Student: An aspartate sits between a proline and a leucine on one loop of this site. What meets it?

Tutor: A framework tyrosine of our starting nanobody. The target is an Activator of Hsp90 ATPase 1 family protein from Actinomycetes. All structures and outcomes here are computed, and none is measured.

Student: These are the sequences, each numbered sequentially, without an antibody scheme.

Target: MHPFVLADRTRRLPPPLTVVWADLVAPRSTGVRSWLHLLPDEIAPQVISMREPGLGEAGLGEAALGDAGVGEIVWTSLWPARPDLVVLIEVAARGAETALRFRLESPVAVDDPSAVGHYRRRLNEVFFRDLRATYGQ

Starting nanobody: QVQLVESGGGLVQPGGSLRLSCAASGFTLKYYIVNWYRQVPGQGLEWVTSILPDGSTKYADSVKGRFTVSRDNPKSTVSLQMNSLKPEDTGVYYCMAMIPARRDYGHWGQGTQVTVSS

Modelled complex:
């Protein structure tokens, strides 16, 4: 059975891949990384898998960023009510910039459009507002 | 050739206990996240509990303190101990194993019926 895709968004971030990758893999349990601004009803995700950007390896999922040099990270859910949701993150170089794709998946159907809309908005904010802000204005 | 099979369901009185098992064959379970869902006929699947490869666990509020999930990686099994069972726990229980980084979401059991009734 295929998972249900609740969100799938790709945007460019200004810095090179190595910089974005370092920010995504930094430990969260120590409090060293502060760019991740969680809402009161959210929990810090765990990194449950990662594959460093490298030559010739395929990306997660349907190869949306292409095959070469893609870094991949899988996070657990931010939402205590749905800890079975999974956030897949791909990053790849785009010139001097980085393409970042996030994809939110559920093993089961989610029949609540308001919740799905909220999840989508929050992940956009996490990656394309909060993470982006670390790279300057 | 790859299978995931639930067992241990049955009929039990309120306040009773059951232990469900989720056994994998044809693959090693130690790298998998294992989720338990339950379903009442005519309704969607309800997430019950998860156990991650590192042994960390998460529980739905409705089962916290009553259910305990554990894994035995050498035996490729995950167990769900259900105590203090209530009529609202009645349903078909499914285990599901996944490795999202490998796009592996394909291992669902066929379910085991749990009925809590006097």

How do they fit together?

Tutor: The binder's Tyr37 hydrogen-bonds to that aspartate, Asp84. Its Trp47 lies against the target's Pro83 and Asp84, and its Trp108 against Met1, Pro107 and Val108. The binder's Arg103 forms a salt bridge with the target's Glu105, though close to the target's own Arg103.

Student: What does L52I+D54Y do to the binder's CDR2?

Tutor: It scores below the start. Leu52 and Asp54 only graze the target, both near its Gln46. The variant has no reliable pose, so contacts cannot explain the drop.

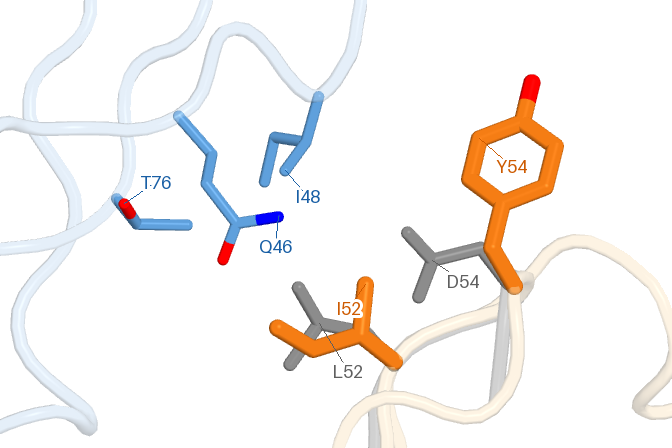
L52I+D54Y near the target's Gln46, Ile48 and Thr76, with old side chains gray, new ones orange and target residues blue. In every panel, a dashed line is a polar contact in that particular model; a bond that most other predictions lack is treated as absent in the text.

Student: And N35S+Y105I, in CDR1 and CDR3?

Tutor: That is predicted to weaken binding greatly, and the pose becomes uncertain. Asn35 only brushes the target, but Tyr105 contacts the target's Pro3 and hydrogen-bonds to Glu105. Isoleucine cannot make that bond, which may contribute.

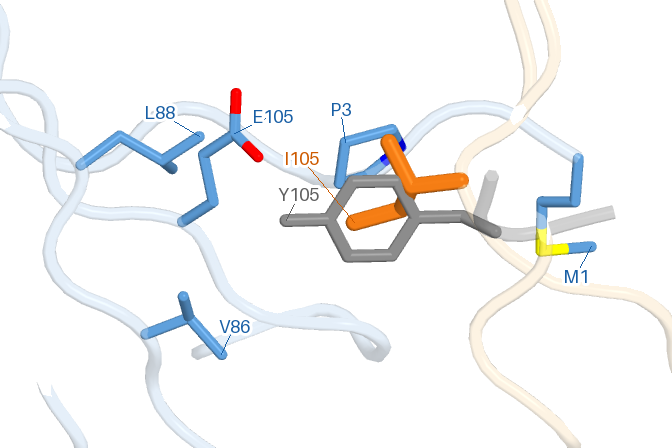
Y105I near the target's Pro3, Val86 and Glu105.

Student: How about P53T+G106Y?

Tutor: It outperforms the start in silico and becomes the current lead. Unlike proline, Thr53 hydrogen-bonds to the target's Gln46. Tyr106 rests on the target's Pro107, where glycine only skimmed Met1. The pose shifts, bringing the binder's Trp47 onto the target's Ala81 and breaking the Glu105 salt bridge, so neither swap alone gets credit.

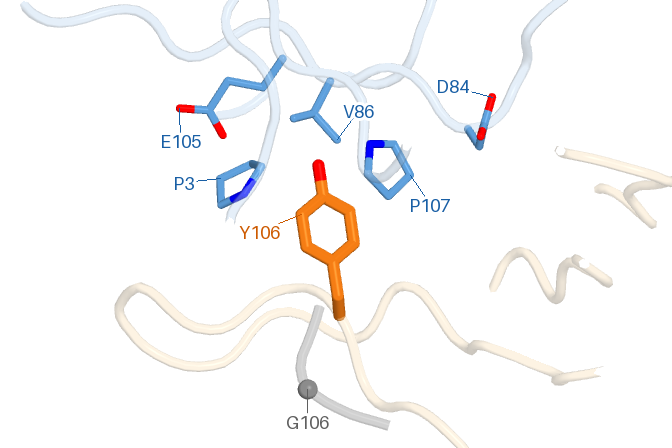
G106Y near the target's Val86, Glu105 and Pro107.

Student: What about P100V+Y106F in CDR3?

Tutor: It scores about level with the current lead, which stays. Val100 keeps proline's contacts with the target's Ile48 and Ser49 and adds Val74. Phe106 extends from the target's Pro107 to Pro3, Val86 and Ser106. More contact brings no evident benefit.

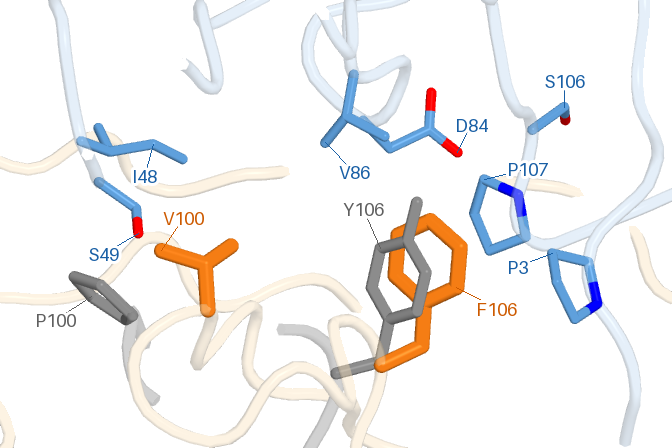
P100V+Y106F near the target's Ile48, Ser49, Val86 and Pro107.

Student: And I33S+R102S+Y105T?

Tutor: This variant badly underperforms in silico. Ile33 leans on the target's Thr76 and Tyr105 on its Val74, and their small polar replacements lose that packing, a plausible cause. Position 102 has no lasting contact either way.

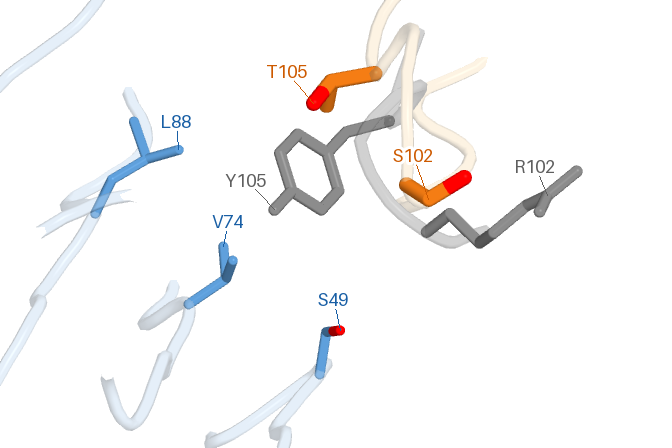
R102S+Y105T near the target's Ser49, Val74 and Leu88.

Student: What happens with R103Q+Y106V?

Tutor: It scores far below the current lead, without a dependable pose. Glutamine removes a positive charge near the target's Arg103, while valine replaces the ring on the target's Pro107. Any relief from repulsion is evidently insufficient, but the cause is unclear.

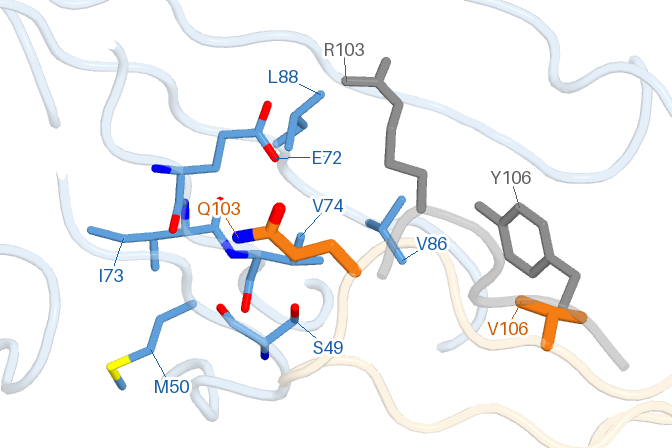
R103Q+Y106V near the target's Ser49, Val74 and Val86.

Student: How does S56R+K58F+A101G fare?

Tutor: It is predicted to strengthen binding, and all its swaps carry forward. Phe58 keeps lysine's contacts with the target's Pro80 and Pro83 and adds Ile43; aromatic rings often stack well on prolines. Arg56 brushes the target's Ile43 and Gln46, where serine held nothing, and position 101 stays out of steady contact. Their separate contributions are unknown.

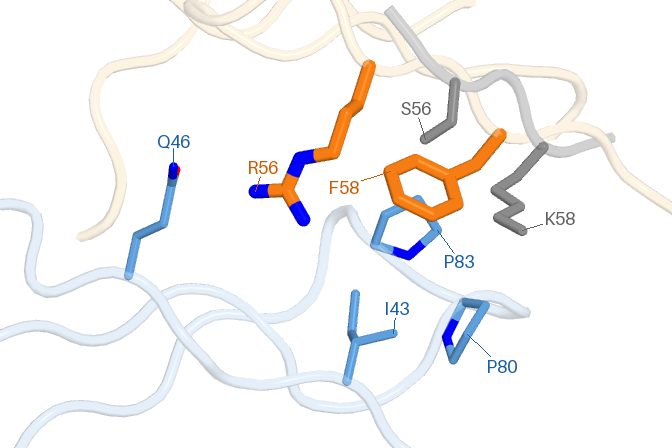
S56R+K58F near the target's Ile43, Gln46, Pro80 and Pro83.

Student: And Y32S+Y106S?

Tutor: This scores above the current lead and replaces it. Position 32, in CDR1, has no steady contact before or after, and Ser106 gives up tyrosine's contact, by now with the target's Pro3. The pose shifts: the binder's Gly101 forms a backbone-to-backbone hydrogen bond with the target's Ile48, and Tyr105 also settles against Ile48. Phe58 leaves the target's Ile43. Perhaps shedding bulk lets CDR3 sit better along the strand.

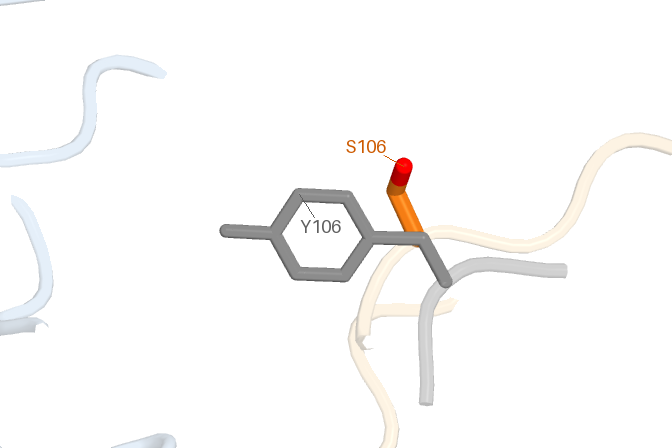
Y106S, with no target residue close enough to be drawn.

Student: What of N35Y+F58Y+P100M?

Tutor: Predicted binding weakens sharply. Each new residue keeps its predecessor's target partners: Asp84 for Tyr35, Pro80 and Pro83 for Tyr58, which adds Ile43, and Ile48 for Met100. However, the binder's Ile33, Trp47 and Ser50 lose contact with the target's Thr76, Arg82 and Pro83, respectively. The added bulk may disturb the fit.

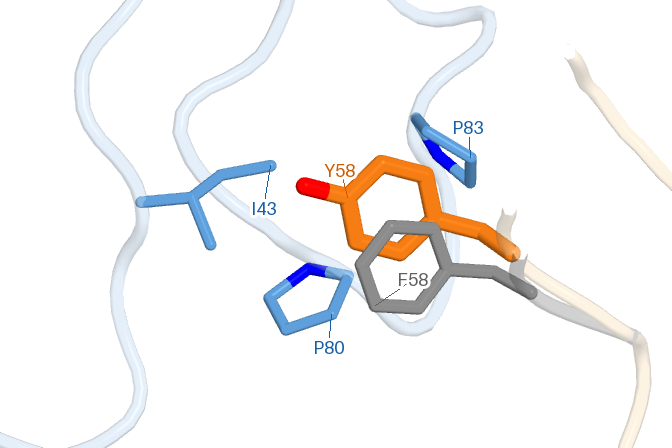
F58Y near the target's Ile43, Pro80 and Pro83.

Student: And S50K+L52I?

Tutor: It falls far below the current lead, with no trustworthy pose. Ser50 sits against the target's Pro83, where a long, charged lysine may not fit. Leu52 only grazes the target's Ile43 and Pro83, but L52I appears in an earlier losing variant too, so either swap could matter.

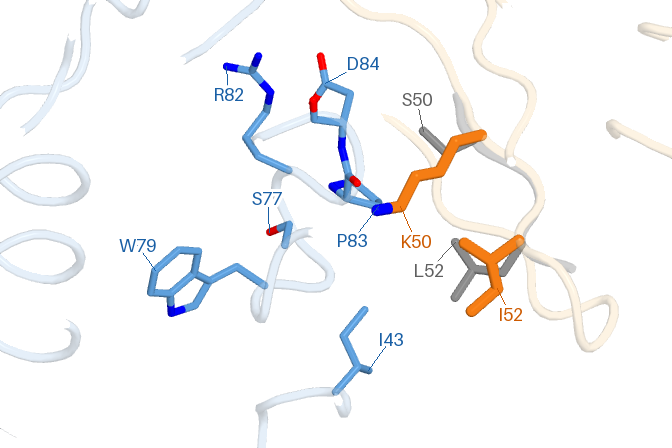
S50K+L52I near the target's Ile43, Pro83 and Asp84.

Student: What does I33M+F58R do?

Tutor: It underperforms in silico. Met33 contacts the target's Pro83 instead of Thr76. Arg58 still meets the target's Pro80 and Pro83, but without an aromatic face, and the binder's Thr53 loses its bond to Gln46.

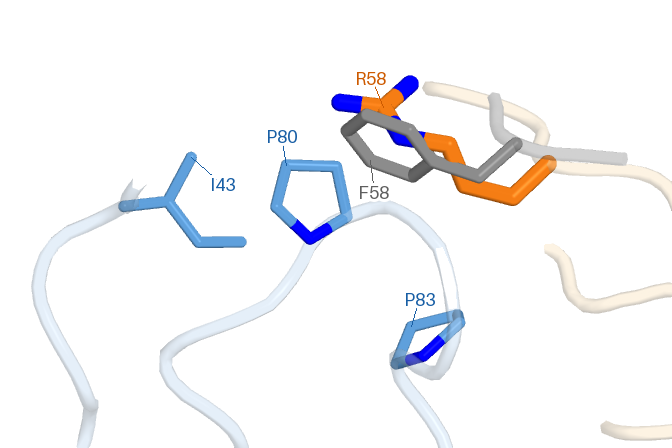
F58R beside the target's Ile43, Pro80 and Pro83.

Student: And I33M+T53S+R103D?

Tutor: Predicted binding is essentially unchanged, so the current lead stays. Met33 keeps the target's Thr76 and adds Pro83, while Ser53 merely brushes Gln46, losing threonine's hydrogen bond. Asp103 grazes the target's Ser49 and removes a positive charge near its Arg51. Gains and losses may cancel. Since methionine is tolerated here, F58R looks the likelier cause of the previous drop.

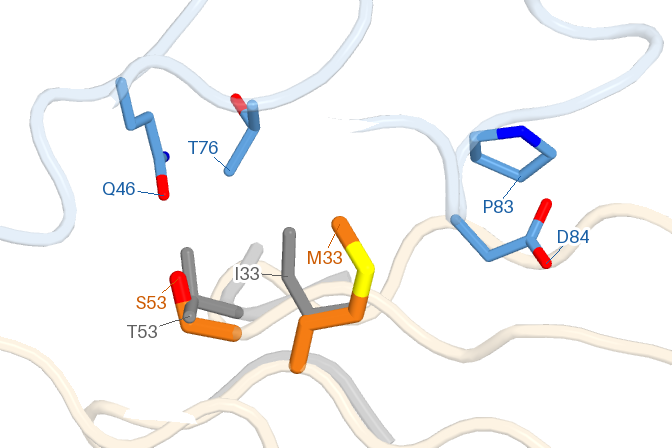
I33M+T53S near the target's Gln46, Thr76 and Pro83.

Student: How about I33K+R56S+F58R?

Tutor: That scores far below the current lead. Lys33 trades packing on the target's Thr76 for a hydrogen bond to the Pro83 backbone. Ser56 loses arginine's light touch on the target's Ile43, and Arg58 stays on both prolines. The binder's Trp47 leaves the target's Ala81 and Arg82, and the Gln46 bond goes, suggesting a looser fit.

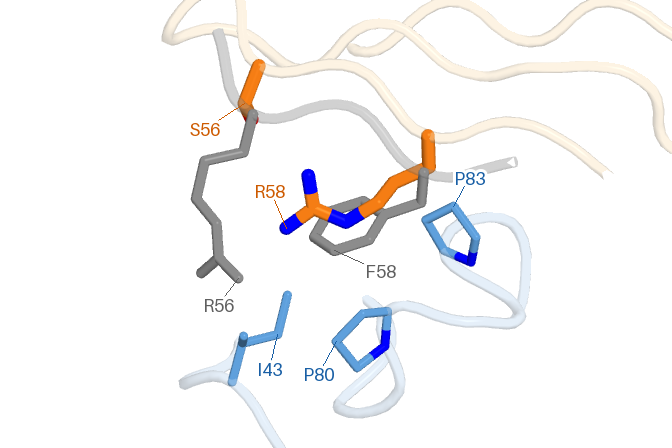
R56S+F58R near the target's Ile43, Pro80 and Pro83.

Student: What about N35K+G101D?

Tutor: It is predicted to weaken binding severely, and no pose is convincing. Asn35 lies against the target's Asp84, so lysine offers an opposite charge but may lack room. Aspartate could also hinder the backbone bond that Gly101 makes with the target's Ile48.

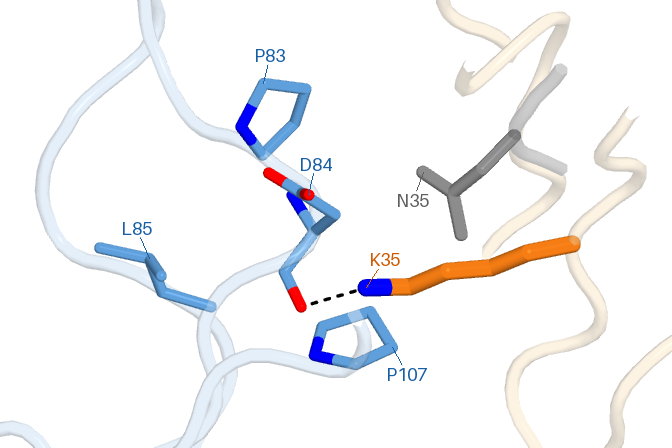
N35K near the target's Pro83, Asp84 and Pro107.

Student: And F58K+P100D+Y105W?

Tutor: In silico it underperforms by a wide margin. Lys58 keeps the target's prolines, but Asp100 puts a charge against its nonpolar Ile48, where proline sat. Tyr105 spans the target's Ile48, Val74 and Val86, whereas tryptophan retains only Val86. The binder's Gly101 bonds to Ser49 instead of Ile48, so CDR3 seems displaced.

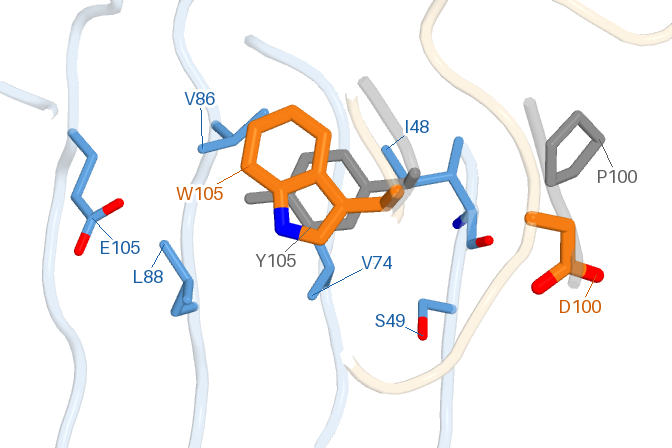
P100D+Y105W near the target's Ile48, Val74 and Val86.

Student: What does S50D+R103L+Y105D give?

Tutor: It scores far below the current lead and has no reliable pose. Leucine removes the like charge near the target's Arg51, but aspartates replace the residues on its Pro83 and its Ile48, Val74 and Val86 patch. Burying charges on such nonpolar surfaces is probably costly.

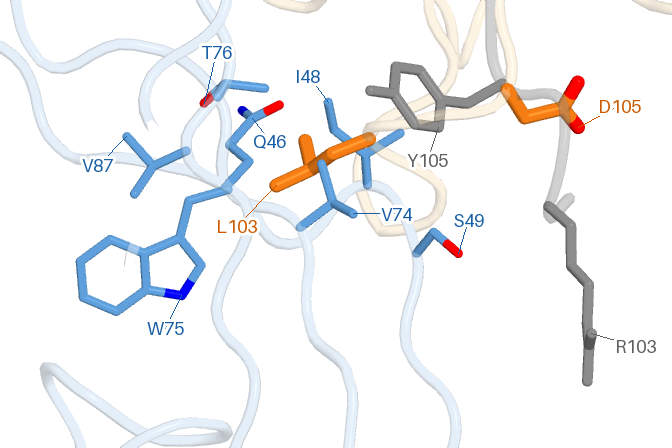
R103L+Y105D near the target's Ile48, Ser49 and Val74.

Student: Which design is best overall?

Tutor: The one carrying Y32S+P53T+S56R+K58F+A101G+G106S. It scores far above the start, with a confidently predicted interface.

Final nanobody: QVQLVESGGGLVQPGGSLRLSCAASGFTLKYSIVNWYRQVPGQGLEWVTSILTDGRTFYADSVKGRFTVSRDNPKSTVSLQMNSLKPEDTGVYYCMAMIPGRRDYSHWGQGTQVTVSS

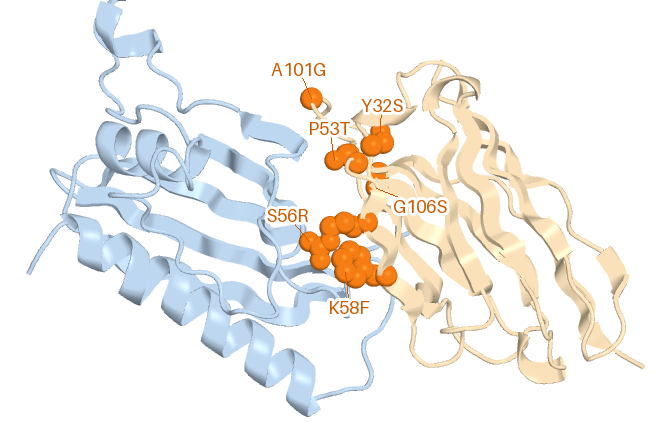
The final complex, with the target pale blue, the binder pale orange and side chains that differ from the start as orange spheres.

Student: So what does this target want from a binder?

Tutor: The predictions favor covering its loops with aromatic and nonpolar side chains. The binder's Tyr37 bonds to the target's Asp84, Trp47 and Phe58 cover the Pro80 to Asp84 loop, and Leu45, Met96 and Trp108 cover the patch formed by Met1, Pro107 and Val108. Of these, only position 58 is varied.

Along the target's strands, they favor tyrosine at binder position 105 over Ile48, Val74 and Val86, a compact nonpolar residue at 100, and glycine at 101 bonding to the Ile48 backbone. Isoleucine or methionine at 33 suits the target's Thr76, and threonine at 53 reaches its Gln46. Position 106 needs no ring.

Because the swaps come in groups, the warnings are inferences: avoid bulk or charge at binder positions 35 and 50, charge at 33, 58, 100 or 101, and replacing Tyr105.